Biochemist: The target is translation initiation factor IF-3, which helps bacterial ribosomes begin protein synthesis. What is the site like?

Structural biologist: It is a largely acidic surface made of a helix, nearby loops and a little of a strand. Every structure and outcome here comes from computation, with nothing measured by experiment.

Biochemist: The target sequence is: MSKELRVNDEIRARELRVVDVNGDQLGIMSPRDAMGVAMERELDLVEVAPNAKPPVCRIMDYGKYRYEQSKRDKEARRKQKVVNIKEIRMSPKIDEHDFDVKLRAAERFLKSGDKVKVSVRFRGREIVHSDLARTKLDNLAIQLQGLAVVERPPKLEGRQMIAVLAPSAESSQKADSKNTEKVEANN

The starting design, a 69-residue minibinder, is: PGITEEALRKHIRDLLAMVAEAIEILIVKYNEKAPSLGPGEQIELARKLIRSFVRHAISKTMLFILENQ

The predicted pose of the binder on its target:
């Protein structure tokens, strides 16, 4: 893994603009003075804007920053694999039994941490049923509340209507977002 | 992949150079603040600066390990 930012003894500029951990501007100072401040805080001096004049450094825990960056990168890669977004297809006139099958499949994918792309493809004159398709997709999203949030609401794109649901581990811990003014399906 | 002998030797040389520089910065910061402090506060300042120095050495090694994964 290569470093993206210069830290501590790697910083070579002769003057630095230093931002404290809390965001306060500490002014322009030498690298040695900046390192002294970082040492007092028991933190790192991190060159966050090397191309600024003078370069901007921030006092922070760089190890924690890199760990959290690595954790986000691993989750992004998992979600960007072919298996990160599972596709579920249904017809505009899907019956209740087949809808339940699709619902349970979406539930399993979301519990596994995958996003679910739900599409309704129209053939021929079926596009006149776009309202029906929107209702089906909205209903699916409602039944998956607690497991998912709507990342992309149902939208007609060419000859299909597409919605994307993302897993919501925090929504399963929180139960309060239900009463907002998003009771109608839109977009 | 793994850590080569050459990479390890370079890391140790870089760490020693960082240690030498950090000692100078530590001493300068201590001398800057110590005259305005009582003896107990001076001891706490020294402890903090030494702790920060050790932290920086550990952080440099951890970053080296991450860089070579």
């Amino acid at each position: 893994m290569s470093k993206e930012l210069r830290v501590n003894d790697e910083i070579r500029a002769r003057e630095l603009r230093v931002v404290d951990v809390n965001g306060d501007q500490l002014g322009i100072m030498s690298p040695r003075d900046a390192m002294g401040v970082a040492m007092e805080r028991e933190l790192d001096l991190v060159e966050v804007a090397p191309n600024a004049k003078p370069p901007v450094c921030r006092i922070m825990d760089y190890g924690k920053y890199r760990y959290e960056q690595s954790k986000r990168d691993k989750e992004a890669r998992r979600k960007q694999k072919v298996v990160n977004i599972k596709e579920i297809r249904m017809s505009p006139k899907i019956d209740e039994h087949d809808f339940d099958v699709k619902l349970r499949a979406a539930e399993r994918f979301l519990k596994s941490g995958d996003k679910v792309k739900v599409s309704v493809r129209f053939r021929g004159r079926e596009i006149v049923h776009s309202d029906l398709a929107r209702t089906k997709l909205d209903n699916l999203a409602i039944q998956l509340q607690g497991l998912a949030v709507v990342e992309r609401p149902p939208k007609l794109e060419g000859r299909q209507m597409i919605a994307v649901l993302a897993p919501s581990a925090e929504s399963s811990q929180k139960a309060d977002s239900k009463n907002t003014e998003k009771v109608e399906a839109n977009n | 992949p793994g850590i080569t002998e050459e990479a390890l030797r370079k890391h140790i040389r870089d760490l020693l150079a960082m240690v030498a520089e950090a000692i100078e910065i530590l001493i300068v910061k201590y001398n800057e603040k110590a005259p305005s402090l009582g003896p107990g506060e001076q001891i706490e300042l020294a402890r903090k600066l030494i702790r920060s120095f050790v932290r920086h050495a550990i952080s440099k090694t951890m970053l080296f390990i991450l860089e070579n994964q």

What does L63R+L66M do?

Structural biologist: It comes out far ahead of the start in the prediction and becomes the baseline. The start has no reliable placement on the target, whereas Arg63, on the binder's second helix, now forms a salt bridge with target Glu10. Met66 makes no lasting contact. The charge pair plausibly anchors the binder, though neither mutation is tested alone.

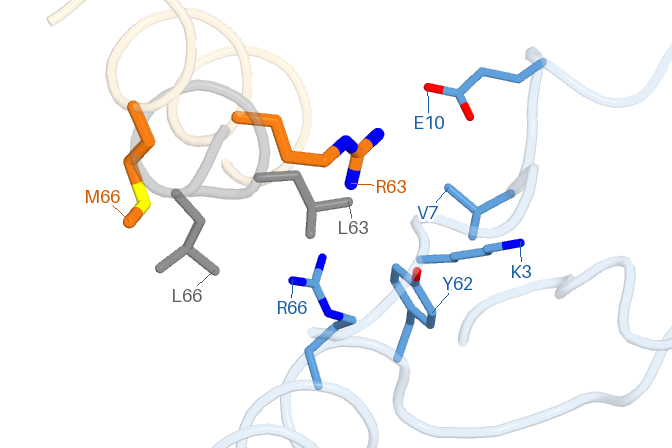
L63R+L66M with target Lys3, Val7, Glu10, Tyr62 and Arg66, showing old side chains in gray, new ones in orange and target residues in blue. Throughout, dashed lines are the polar contacts of just the one model drawn; a bond that most other predictions lack is treated as absent in the text.

Biochemist: And K29H, on the first helix?

Structural biologist: That comes out ahead and is carried forward. Lys29 rests against target Gly36 and pairs with Glu40. His29 keeps Gly36, adds Val37 and hydrogen-bonds to Glu40, so a compact polar ring may fit this helix better. Other contacts shift too: binder Leu45 and Leu49 reach Glu40, binder Arg55 loses target Asp61, and binder Glu32 ends up near the similarly charged target Asp33.

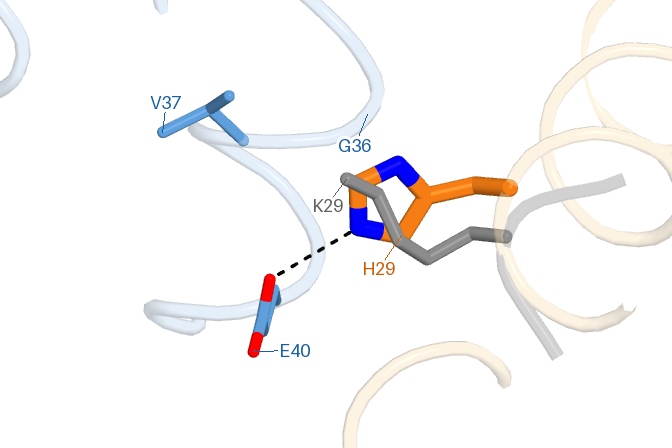
K29H beside target Gly36, Val37 and Glu40.

Biochemist: What about A20R+H29Y?

Structural biologist: The prediction puts it about level, so the baseline stays. Position 20 has no consistent partner as either residue. Tyr29 reproduces the histidine's contacts and also lies against target Glu40, while binder Arg55 trades target Glu42 and Leu43 for Asp61. Another hydrogen-bonding ring seems acceptable at 29.

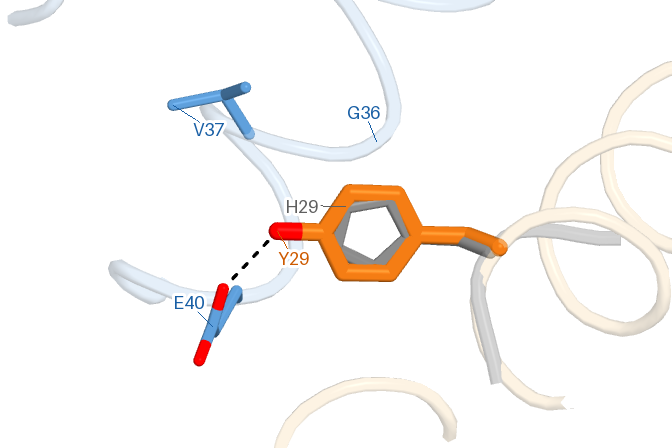
H29Y with target Gly36, Val37 and Glu40.

Biochemist: How does K33M+S52D fare?

Structural biologist: It falls far behind, with no dependable placement. In the baseline, Lys33 forms a salt bridge with target Glu40, and Ser52 sits against target Met39, hydrogen-bonding to its backbone. Methionine removes a complementary charge, and aspartate brings a negative one toward an acidic surface. Either could be responsible.

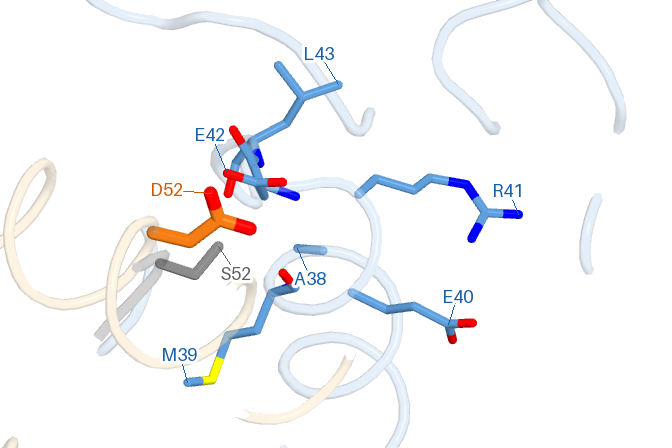
S52D laid onto the baseline's pose, near target Met39, Glu40, Glu42 and Leu43.

Biochemist: What happens with R51Q?

Structural biologist: This variant comes out far behind in the prediction. Arg51 lies along target Glu42 and forms a salt bridge with it. Glutamine can hydrogen-bond but carries no charge, and with it the binder has no convincing pose. I infer that this charge pair is an important anchor.

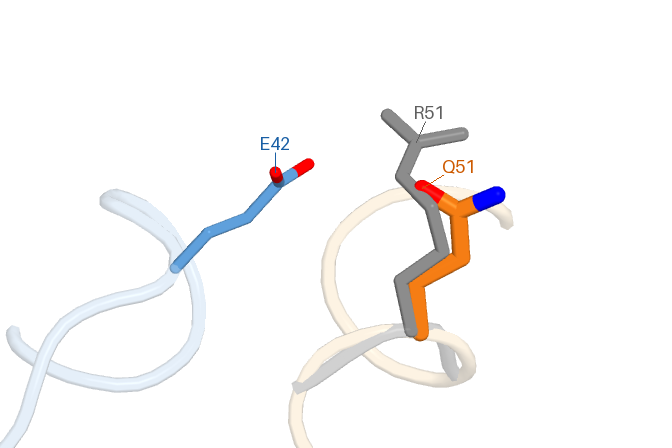
R51Q next to target Glu42.

Biochemist: And S52D+H56L?

Structural biologist: Far behind the baseline, and its position on the target is uncertain. His56 normally touches target Asn8 and hydrogen-bonds to Asp44 and the Leu43 backbone, bonds a leucine side chain cannot make. Both variants containing Asp52 lose their placement, which casts suspicion on it without isolating it.

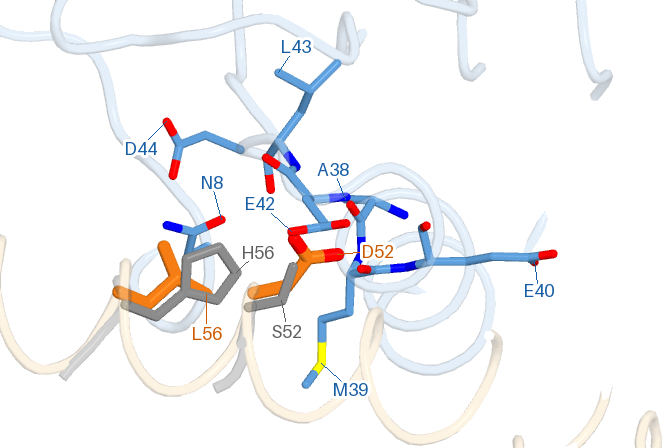
S52D+H56L superimposed on the baseline's pose, with target Asn8, Met39, Leu43 and Asp44.

Biochemist: Where does L26A+E32R land?

Structural biologist: Ahead in the prediction, and both mutations join the baseline. Position 26 only grazes target Met39, before and after. At binder position 32, arginine replaces a like-charge encounter with target Asp33 by a salt bridge, and binder Phe53 also gains contact with Met39. Turning repulsion into attraction is the likelier explanation, but Ala26 may contribute.

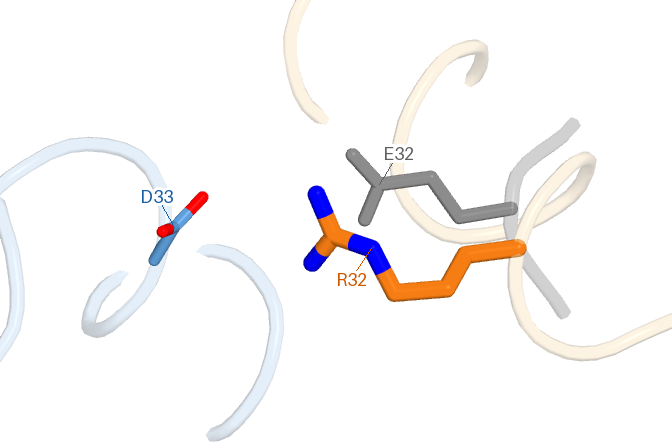
E32R facing target Asp33.

Biochemist: What does K60N do?

Structural biologist: It comes out behind. Lys60 forms a salt bridge with Asp9 in a target loop, whereas the shorter, neutral asparagine finds no stable partner. Reach and positive charge both plausibly matter here.

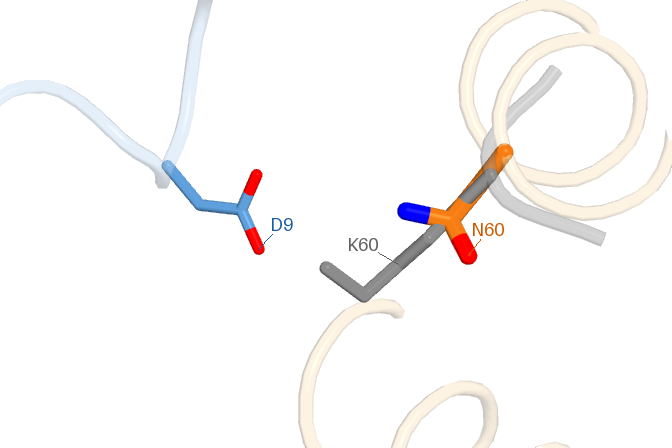
K60N near target Asp9.

Biochemist: How about I25V+H29K?

Structural biologist: The prediction leaves it far behind, without a trustworthy pose. Baseline Ile25 rests on target Arg32 and Met35, and valine is one carbon smaller. Lys29 gives up the ring that meets target Gly36, Val37 and Glu40. An earlier baseline holds its pose with Lys29, so the valine or the changed surroundings probably add to the damage.

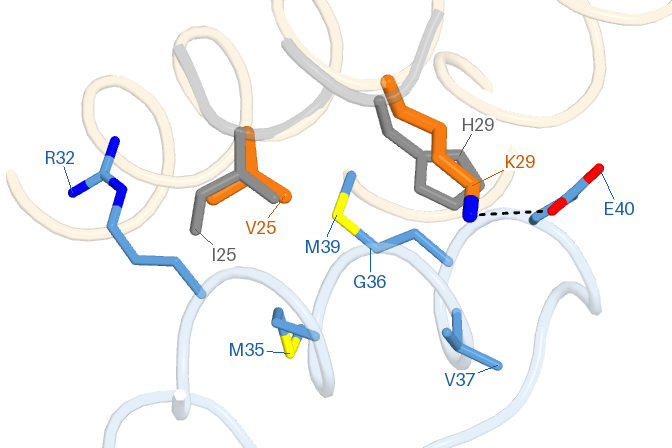
I25V+H29K with target Arg32, Met35, Gly36, Val37 and Glu40.

Biochemist: And K48H?

Structural biologist: That one comes out behind the baseline. Lys48 lies against target Glu42. His48 keeps that contact, adds a hydrogen bond to it and touches target Glu40, so the contacts don't explain the result. Losing a full positive charge near two glutamates might.

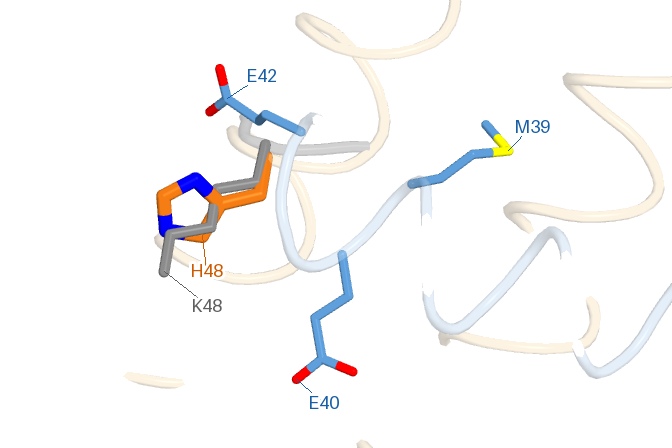
K48H beside target Met39, Glu40 and Glu42.

Biochemist: What is the result for S52F?

Structural biologist: It ends up far behind in the prediction. Serine sits against target Met39, and phenylalanine reaches Asn8 and Met35 as well. However, binder His56 exchanges its hydrogen bonds to target Leu43 and Asp44 for ones to Asn8 and Asp9, and binder His29 loses target Val37. The bulky ring seems to push the interface out of register.

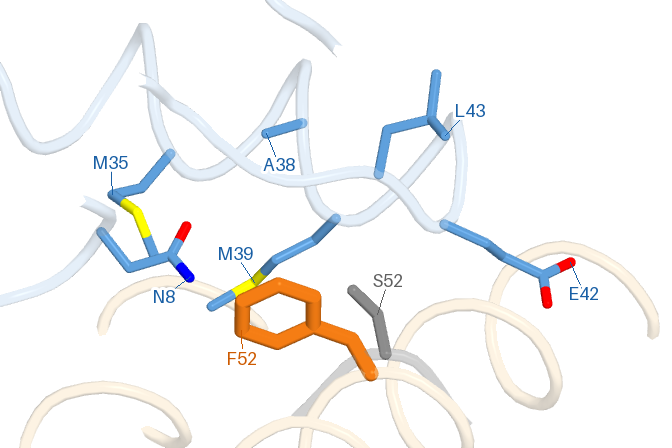
S52F among target Asn8, Met35, Met39 and Leu43.

Biochemist: And next door, F53I?

Structural biologist: It comes out ahead and becomes the baseline. Both side chains lean on target Met39, so the contacts offer no clear reason. Perhaps the smaller isoleucine fits more comfortably while keeping the patch hydrophobic.

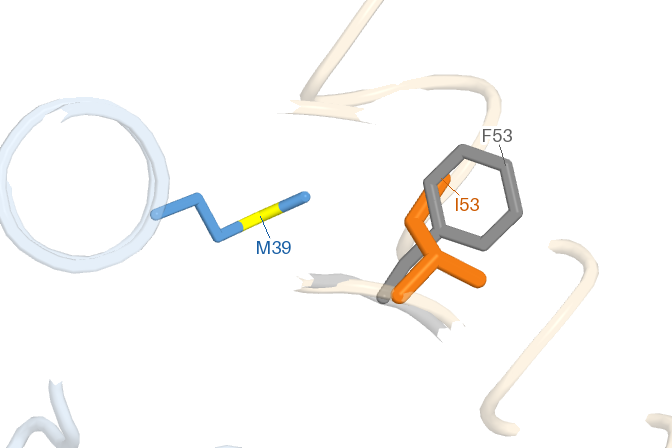
F53I against target Met39.

Biochemist: How does H56N compare?

Structural biologist: It is roughly even in the prediction, and His56 stays. Asparagine only brushes target Asn8, Met35, Met39 and Asp44, without the histidine's hydrogen bonds to Leu43 and Asp44. Those bonds appear dispensable, which suggests their loss alone doesn't account for the S52F result.

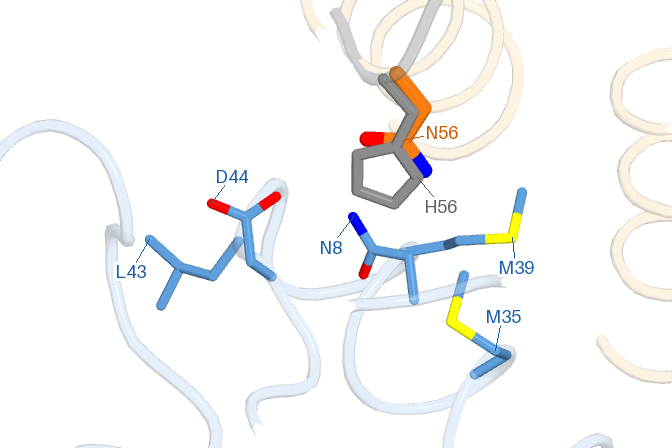
H56N with target Asn8, Met35, Met39, Leu43 and Asp44.

Biochemist: What about L49A+R55F?

Structural biologist: That pair comes out far behind. Leu49 presses against target Met39, which alanine hardly reaches. Arg55 contacts target Leu43 and forms a salt bridge with Asp44, while phenylalanine merely skims Asp44. Hydrophobic packing and a charge pair go together, so I can't divide the blame.

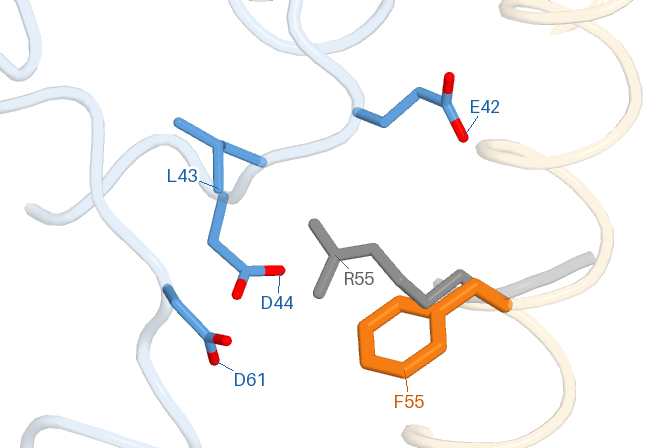
R55F near target Glu42, Leu43, Asp44 and Asp61.

Biochemist: And L45R+K60R?

Structural biologist: The prediction places it far behind. Leu45 rests on target Glu40, but Arg45 makes no lasting contact despite its complementary charge. Arg60 preserves the salt bridge to target Asp9. Elsewhere, binder Lys33 and Ile53 lose their packing against target Glu40 and Met39, respectively. That points toward position 45, though it isn't tested alone.

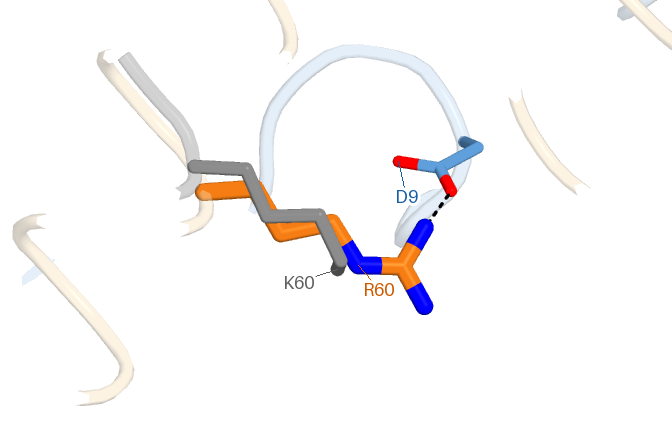
K60R beside target Asp9.

Biochemist: What comes of K48R+R55M?

Structural biologist: It ties, more or less, and the baseline is unchanged. Arg48 lies against target Glu42 as lysine does. Met55 loses the contacts with target Leu43 and Asp44. Unless Arg48 compensates, that salt bridge matters little, which makes Ala49 more suspect in L49A+R55F, although phenylalanine could carry its own cost.

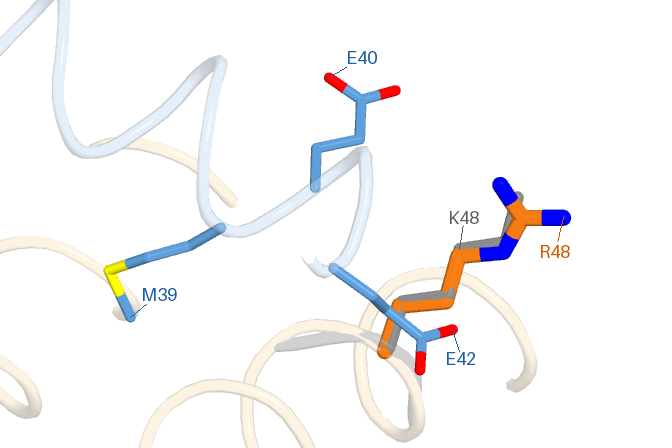
K48R with target Met39, Glu40 and Glu42.

Biochemist: How does H29S+R55N do?

Structural biologist: It comes out behind in the prediction. Ser29 touches target Glu40 but lacks the histidine's hydrogen bond and its contacts with Gly36 and Val37. Asn55 lets go of target Leu43 and Asp44, and binder Glu44 moves near the like charge of target Glu42. Since losing Arg55 can be tolerated, the missing ring is a reasonable but unproven cause.

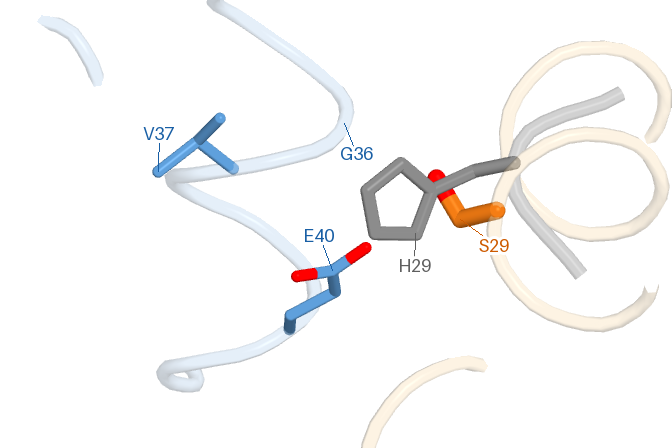
H29S alongside target Gly36, Val37 and Glu40.

Biochemist: And K48L+I53F?

Structural biologist: Far behind the baseline. Leu48 still meets target Glu42 and Phe53 still meets target Met39, so the contacts alone don't account for it. The variant does undo the favorable F53I and, like K48H, removes a positive charge beside an acidic loop. Both may count.

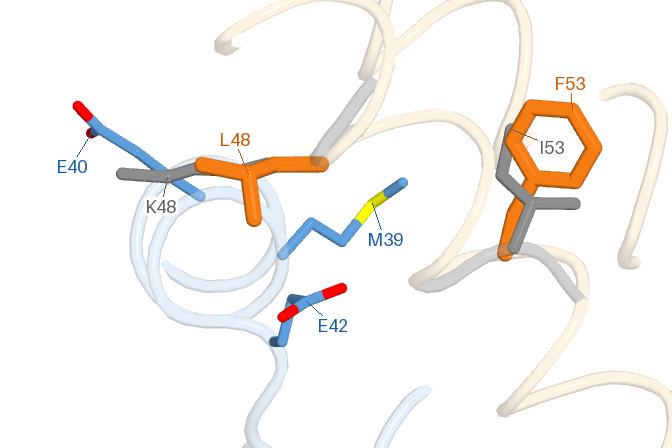
K48L+I53F with target Met39, Glu40 and Glu42.

Biochemist: Which design is best overall?

Structural biologist: The one carrying L26A+K29H+E32R+F53I+L63R+L66M. It comes out far ahead of the start, with a confidently predicted interface.

Its sequence is: PGITEEALRKHIRDLLAMVAEAIEIAIVHYNRKAPSLGPGEQIELARKLIRSIVRHAISKTMRFIMENQ

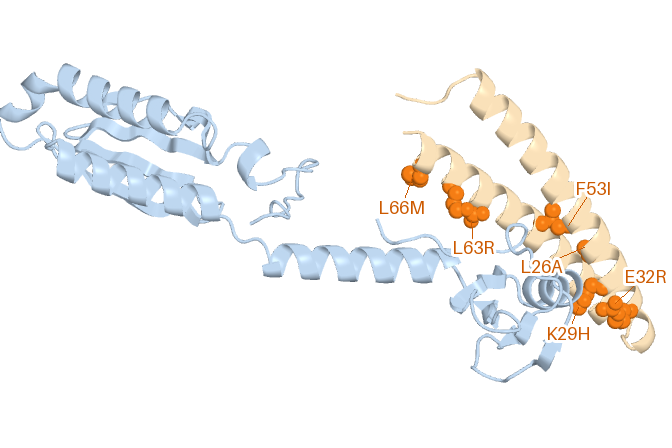
The whole final complex, with the target in pale blue, the binder in pale orange and side chains that differ from the start as orange spheres.

Biochemist: So what does this target want from a binder?

Structural biologist: The predictions favor two helices that surround a small hydrophobic patch with complementary charges. Binder Arg51 and Lys60 pair with target Glu42 and Asp9, and single mutations support both. Binder Arg32, Lys33 and Arg63 pair with target Asp33, Glu40 and Glu10, though that evidence comes from double mutations. Binder position 48 seems to prefer lysine or arginine. The target's own Arg32 is met by binder Glu21 and Glu24, which no variant tests.

Around target Met39, the favored binder residues are a small serine at 52, leucine at 49 and isoleucine rather than phenylalanine at 53. Binder Ile25 and Leu45 extend the packing to target Met35 and Glu40, and position 29 does well with a hydrogen-bonding ring over target Gly36 and Val37. Binder positions 55 and 56 look more forgiving than their contacts suggest.

The predictions argue against bulk at 52 and against neutralizing 48, 51 or 60. More tentatively, they disfavor negative charge at 32 or 52, smaller side chains at 25 or 49, and arginine at 45.